Engineer: The target is a cupin type-1 domain-containing protein from Aurantimonadaceae, possibly just one domain of it: MTVETHFFPTAEDIPNSNLPLIVITGEIEADQLTANDVQQRFRRHGWQGTWVYTVFDYWHFHLDGHEVLTCVSGEAVVGFGGEEANGGITLPMLPGDTVIVPAGVGHKRLSGSSEFKVVGGYPPGQSGTITRAGTVDVEASKREIAKLALPERDPISGAAPGALNAWH

The starting design is an 81-residue minibinder: NENELSEEEILEKFQQKIPQMMQQFQDMMEQVEGDNEKEKKEIKEFFESQMENLEEEYEEESGGDSEEFQEFKKDFKEFIQ

Predicted structure:
Amino acid sequence: MTVETHFFPTAEDIPNSNLPLIVITGEIEADQLTANDVQQRFRRHGWQGTWVYTVFDYWHFHLDGHEVLTCVSGEAVVGFGGEEANGGITLPMLPGDTVIVPAGVGHKRLSGSSEFKVVGGYPPGQSGTITRAGTVDVEASKREIAKLALPERDPISGAAPGALNAWH
Amino acid sequence: NENELSEEEILEKFQQKIPQMMQQFQDMMEQVEGDNEKEKKEIKEFFESQMENLEEEYEEESGGDSEEFQEFKKDFKEFIQ
């Protein structure tokens, strides 16, 4: 298992977060990577509101929840934190790759196969209302993000805090 | 035991999420620029997936299905059409 973190400064139209993006690779066994397996794994570890779909192809973020995404099929290149010129990065997402996206961190599918799917999920009481970059006041958004509770359990390992140690 | 929800309490817990999903759907559809039918289709597919997942969570927690929940699911699917 490999865990990496990436911090993103506030961008012009994207609040981002003081919390880092957490990238987890190599933790989920290949025979445990169906969409249903990953949805059940998230629920077992206290994450809820799960779904199976792609990542949208415009810059967006969530003000009402922190988000886990695990790739379960296909592949994509996904941008995080905004355009690279503004401090963002791009990452490949392959089956078994996971990101834990802090509320406010921008994300966008830049390319990918038609079979690209992720399972998404949220901590208790949180959700992933889509906010498109450029539609809200960034400083007000940062204040809303700061009110969110931190999740207690790593959605992948189930440990408290596991990879979420990067948020404490 | 004292921490377990009754069947009716479980149903109420899950049905309360439906108005939130409807509002999120409307907000996303209002943000679609012009007559972008591809984006509208993607939003509908996304919420269909969220409803299917909500049903699975309900069935896991309740130990079965509910005709009442199936009616909520049907109403939601009609709403997003």

Where do they meet?

Analyst: The binder's first two helices lie against target strands carrying Trp51, Val52 and Tyr53 and loops carrying Phe56, Thr129 and Ile130. Target Arg43, Arg109, Arg132 and Asp57 add charges around this largely aromatic patch. All structures and outcomes here are computed, and no affinity is measured.

Engineer: The first round puts arginine in place of binder Gln50, which rests on target Trp51 from helix 2. What happens?

Analyst: Predicted binding is improved, making this the best design so far. Arginine rests on the same tryptophan, so the contacts offer no clear explanation, though its positive charge may suit the aromatic ring.

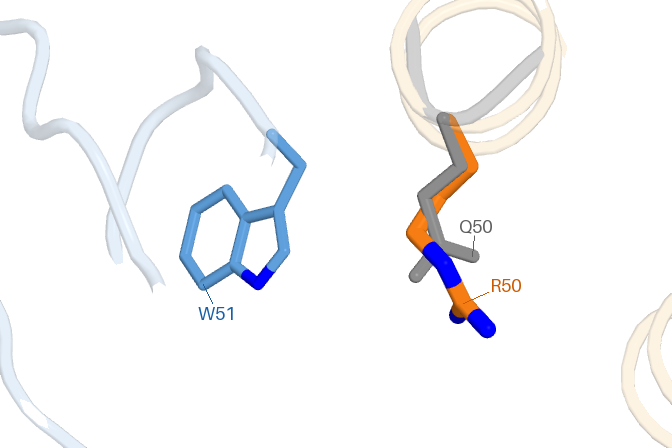
Arginine in place of Gln50 beside target Trp51, with the old side chain gray, the new one orange and target residues blue. These views use one predicted model apiece and draw its polar contacts as dashes; the text counts only contacts that most of the models share.

Engineer: Next come asparagine in place of Gln24, which hydrogen-bonds to target Thr129, and aspartate in place of Glu57, which pairs with target Arg43, touches Gln48 and bonds to the Gly49 and Thr50 backbone.

Analyst: The pair outperforms in silico and is kept. Binder Asn24 lies against target Thr129 and Ile130, bonding to the latter's backbone, while binder Asp57 retains only the salt bridge. Binder Phe46 also reaches Ile130. Shorter side chains may allow a closer fit, but neither can be credited alone.

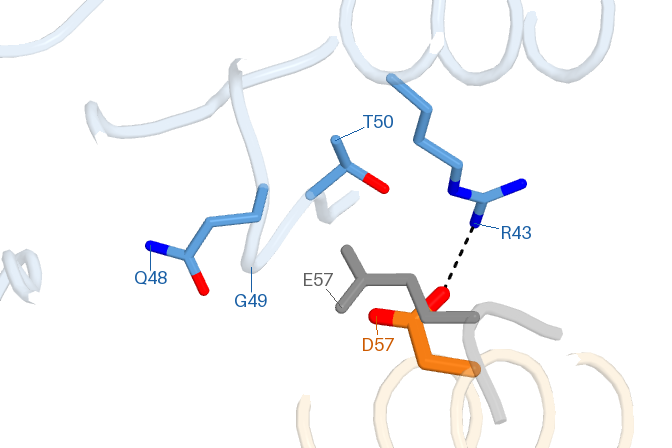
Aspartate in place of Glu57, with target Arg43, Gln48, Gly49 and Thr50.

Engineer: What about tryptophan in place of Glu45, which lies against target Tyr53 and hydrogen-bonds to it?

Analyst: That is a far poorer predicted binder. Tryptophan still touches the tyrosine but loses the hydrogen bond, and its bulk may add to the cost.

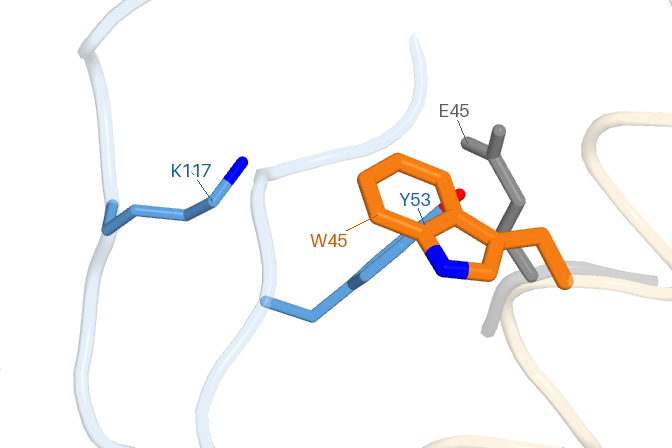
Tryptophan in place of Glu45, with target Tyr53 and Lys117.

Engineer: Now take alanine in place of Pro19, glutamine in place of Glu71 and tyrosine in place of Phe46. Only Phe46 has steady contacts, with target Trp51, Tyr53, Phe56 and Ile130.

Analyst: Predicted binding is essentially unchanged, and the replacements are dropped. The binder shifts, with Tyr46 keeping the aromatic neighbours but leaving Ile130. Gains and losses along helix 1 may cancel.

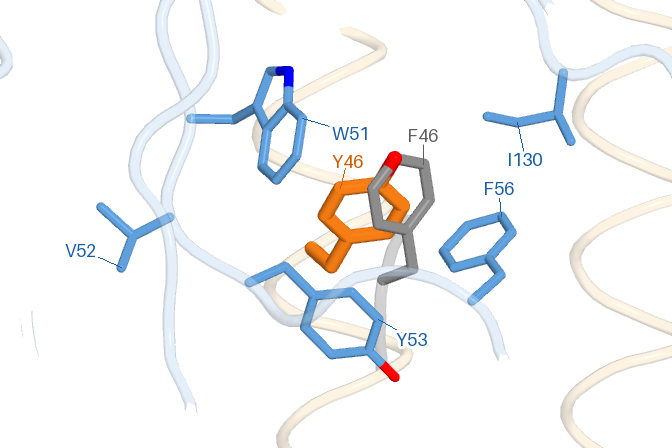
Tyrosine in place of Phe46, with target Trp51, Tyr53, Phe56 and Ile130.

Engineer: Binder Met28, in helix 1, sits against target Phe56 and Ile130. How does leucine in place of Met28 fare?

Analyst: It is predicted to be beneficial and joins the best design so far. Leucine touches only Ile130, so added contact isn't the reason. A less flexible hydrophobic side chain that favors helices may simply fit better.

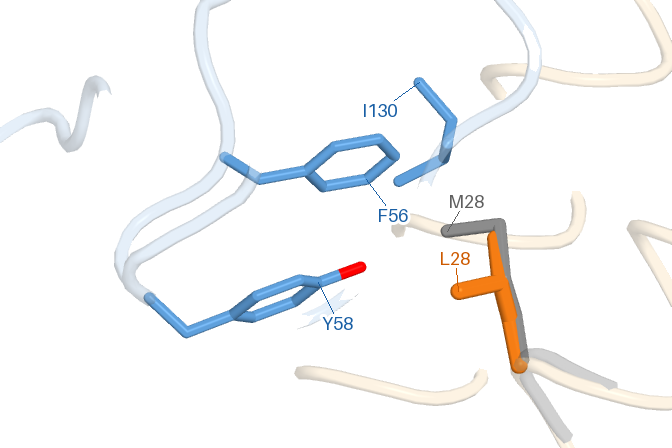
Leucine in place of Met28, with target Phe56, Tyr58 and Ile130.

Engineer: Consider phenylalanine in place of Asn24, tyrosine in place of Asn53 and glutamine in place of Glu60. Asn24 holds target Thr129 and Ile130, Asn53 bonds to target Gln39 and touches Thr50 and Trp51, and Glu60 pairs with target Arg43.

Analyst: This underperforms badly in silico, with no reliable placement of the binder. Large rings may crowd spots that suited asparagine, but the blame can't be divided.

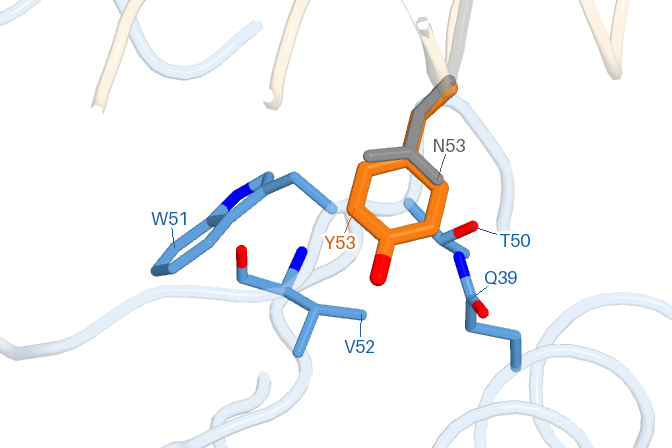
Tyrosine in place of Asn53, overlaid on the earlier pose, with target Gln39, Thr50 and Trp51.

Engineer: And aspartate in place of Glu60 alone, at that salt bridge with target Arg43?

Analyst: It is predicted to be neutral, so glutamate stays. The bridge survives, suggesting that either acid can reach.

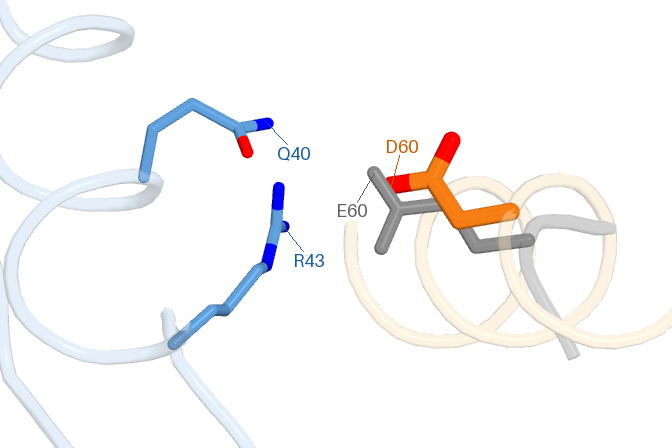
Aspartate in place of Glu60, with target Gln40 and Arg43.

Engineer: Another round has isoleucine in place of Arg50, aspartate in place of Asn53 and tyrosine in place of Glu60. The old residues' main target partners are Trp51, Gln39 and Arg43, respectively.

Analyst: Predicted binding is reduced. Binder Ile50 still touches Trp51, Asp53 bonds to target Thr50 instead of Gln39, and Tyr60 finds no lasting partner. The lost salt bridge could contribute, as could either other change.

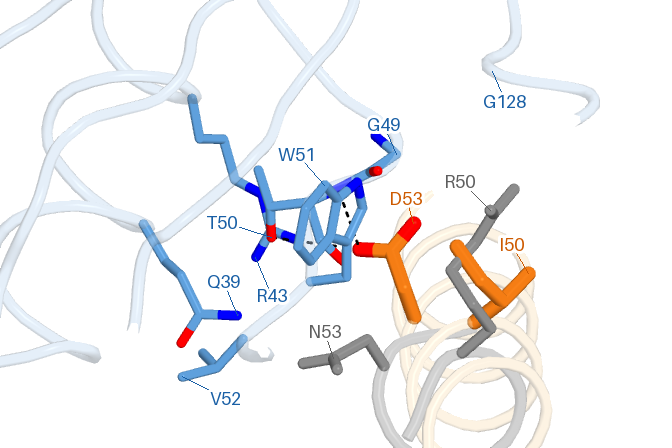
Aspartate in place of Asn53 and isoleucine in place of Arg50, with target Gln39, Thr50 and Trp51.

Engineer: Suppose we use alanine in place of Gly34, a loop residue without steady target contact, and tyrosine in place of Phe46, amid the target's aromatic patch.

Analyst: The variant performs about equally in silico and isn't kept. Tyrosine preserves the packing on target Trp51, Tyr53, Phe56 and Ile130, so the hydroxyl seems tolerated, although binder Glu56 loses its bridge to target Arg43.

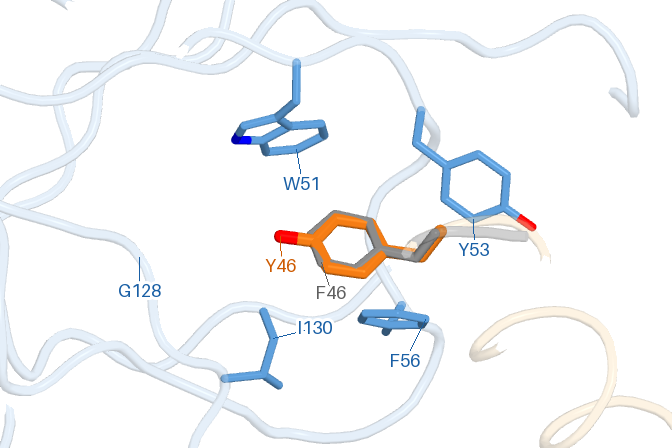
Tyrosine in place of Phe46, with target Trp51, Tyr53, Phe56 and Ile130.

Engineer: What of phenylalanine in place of Asn24, arginine in place of Glu42 and leucine in place of Ile43? Asn24 bonds to the target's Ile130 backbone, and Ile43 grazes target Phe56. Glu42 pairs with target Arg109 and makes a backbone hydrogen bond with Tyr53, near the target's Asp57.

Analyst: The combination is predicted to be strongly deleterious, and the binding arrangement becomes uncertain. Arginine could repel Arg109, but phenylalanine at 24 also appears in an earlier large loss, so both are suspects.

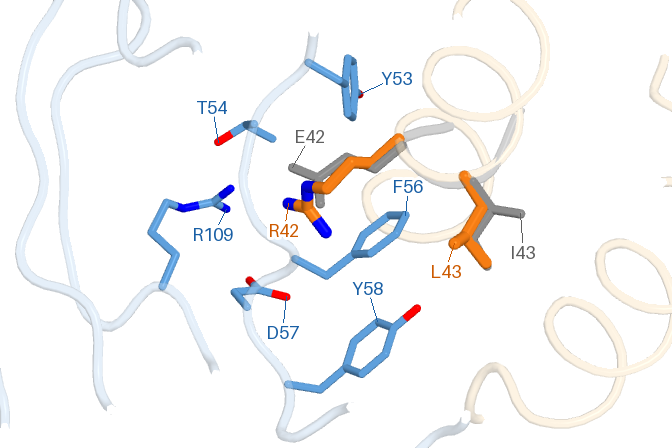
Arginine in place of Glu42 and leucine in place of Ile43, overlaid on the earlier pose, with target Tyr53, Phe56, Asp57 and Arg109.

Engineer: Then there are aspartate in place of Ser49, glutamine in place of Arg50 and lysine in place of Glu60. On the target, the serine bonds to the Val52 backbone, the arginine lies on Trp51 and the glutamate pairs with Arg43.

Analyst: Predicted binding is sharply reduced. The binder moves, its Asp49 and Gln50 only brush the strand, and Lys60 bonds to target Gln48. Helix 1 also loses its hold on target Ile130. Aspartate may fit poorly where a small hydroxyl meets backbone, though the changes aren't separable.

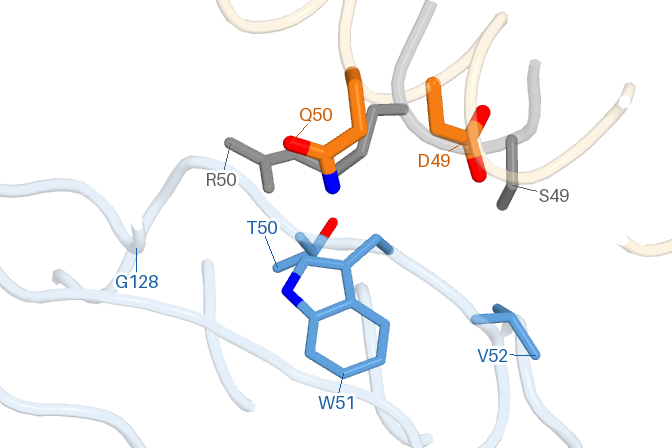
Aspartate in place of Ser49 and glutamine in place of Arg50, with target Thr50, Trp51 and Val52.

Engineer: How about leucine in place of Lys38, which pairs with target Asp57 near Arg109, and methionine in place of Glu45, the hydrogen-bond partner of target Tyr53?

Analyst: The result is a poorer predicted binder. Leucine has no steady contact, methionine touches Tyr53 without bonding, and binder Glu42 loses Arg109. Hydrophobic side chains seem unable to substitute for this polar network.

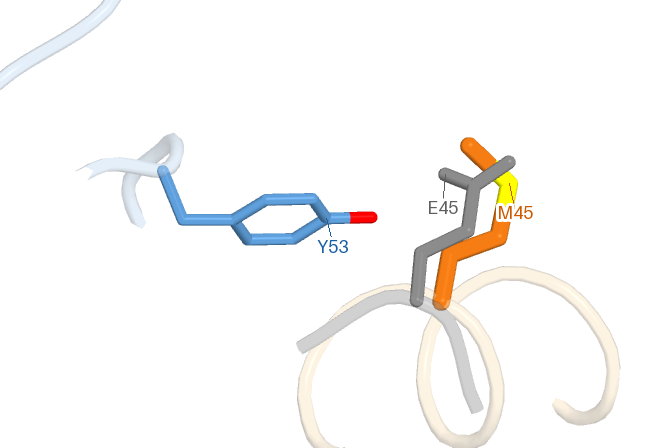
Methionine in place of Glu45 beside target Tyr53.

Engineer: What does leucine in place of Glu45 do by itself, against that same tyrosine?

Analyst: It underperforms in silico. Packing on target Tyr53 remains, but the hydrogen bond goes, along with binder Glu42's bridge to Arg109. Packing alone appears insufficient here.

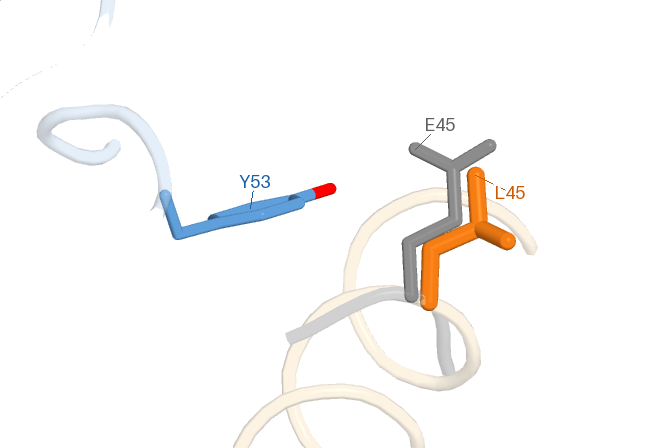
Leucine in place of Glu45 beside target Tyr53.

Engineer: Take arginine in place of Glu42, which pairs with target Arg109, together with glycine in place of Arg50, which covers target Trp51.

Analyst: Predicted binding is greatly reduced, and no dependable pose emerges. Charge reversal at 42 is again a suspect, but glycine also removes the side chain over Trp51 and may loosen the helix.

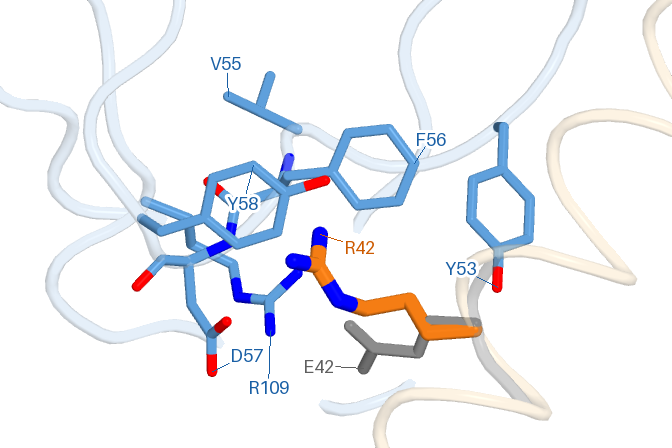
Arginine in place of Glu42, overlaid on the earlier pose, with target Tyr53, Asp57 and Arg109.

Engineer: Binder Glu56 forms a salt bridge with target Arg43. What follows from aspartate in place of Glu56?

Analyst: Predicted binding is about the same, and glutamate is retained. The shorter acid loses the bridge, which may be dispensable because binder Asp57 and Glu60 also serve that arginine.

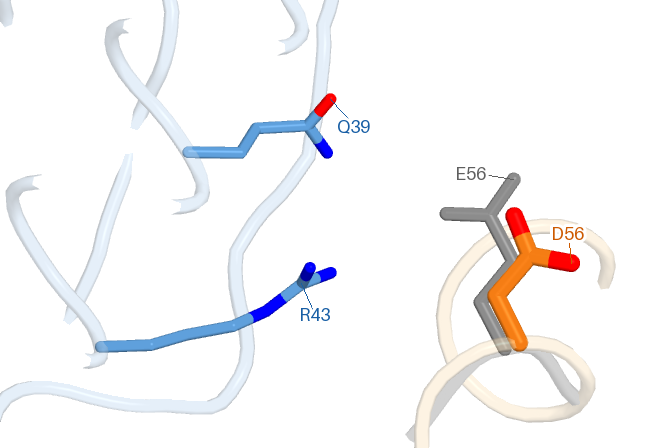
Aspartate in place of Glu56, with target Gln39 and Arg43.

Engineer: And arginine in place of Phe46, among target Trp51, Tyr53, Phe56 and Ile130?

Analyst: That is predicted to be deleterious. Arginine reaches the same neighbours, but a charge probably suits this hydrophobic patch less well than a ring. Binder Glu42 also loses its backbone hydrogen bond with Tyr53.

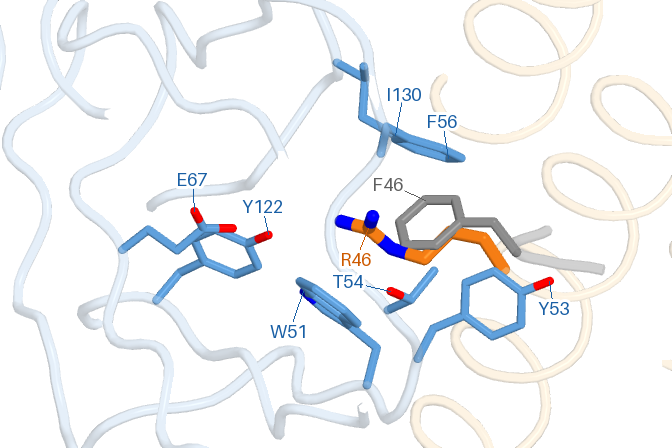
Arginine in place of Phe46, with target Trp51, Tyr53, Phe56 and Ile130.

Engineer: What about arginine in place of Glu45, where the acid bonds to target Tyr53?

Analyst: It makes a poorer predicted binder. Like tryptophan, methionine and leucine, it touches the tyrosine without the hydrogen bond, which suggests that bond matters.

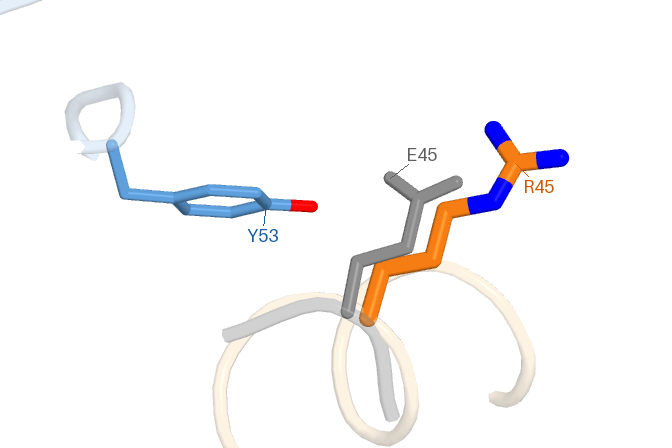
Arginine in place of Glu45 beside target Tyr53.

Engineer: Now combine tyrosine in place of Phe46, glycine in place of Asn53 and alanine in place of Glu78. Phe46 fills the aromatic patch, Asn53 contacts target Gln39, Thr50 and Trp51, and Glu78, in helix 3, has no steady partner.

Analyst: This outperforms the best design so far in silico and is kept. Tyr46 holds the same neighbours, Gly53 only skims target Thr50, and Ala78 makes no lasting contact. The contacts don't explain the gain. Tyrosine appears in two neutral variants, so glycine may help by making room, but nothing isolates it.

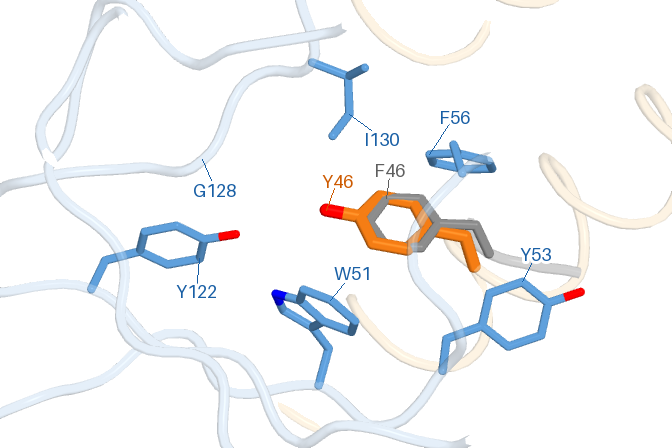
Tyrosine in place of Phe46, with target Trp51, Tyr53, Phe56 and Ile130.

Engineer: Which design is best overall?

Analyst: That last one, a far better predicted binder than the start, with a confidently modelled interface. It carries Asn24, Leu28, Tyr46, Arg50, Gly53, Asp57 and Ala78: NENELSEEEILEKFQQKIPQMMQNFQDLMEQVEGDNEKEKKEIKEYFESRMEGLEEDYEEESGGDSEEFQEFKKDFKAFIQ

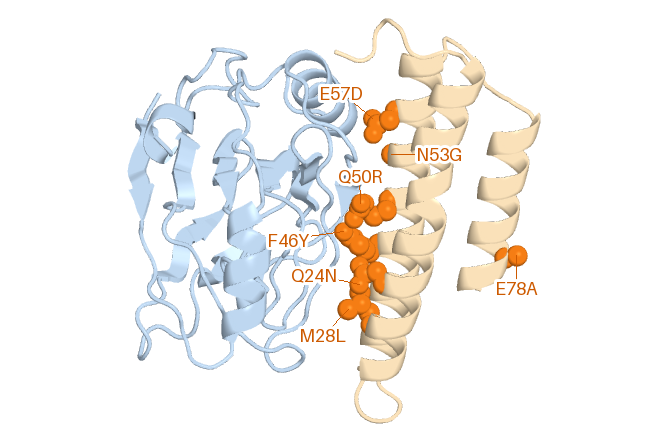
The final complex, with the target pale blue, the binder pale orange and side chains that differ from the start as orange spheres.

Engineer: So what does this target want from a binder?

Analyst: The predictions favor an aromatic ring at binder position 46, against target Trp51, Tyr53, Phe56 and Ile130. Around it they favor Glu45 bonding to target Tyr53, Arg50 over target Trp51 and Leu28 against target Ile130. With less certainty, since these change only alongside other replacements, they favor Asn24 and Ser49 bonding to target backbone, Glu42 facing target Arg109, and a small residue at 53. Acids at binder 56, 57 and 60 suit target Arg43, with some latitude in length.

They disfavor giving up the hydrogen bond at 45 or putting arginine at 46. Combinations with phenylalanine at 24, arginine at 42 or no acid at 60 also fare poorly, though the individual costs remain unresolved.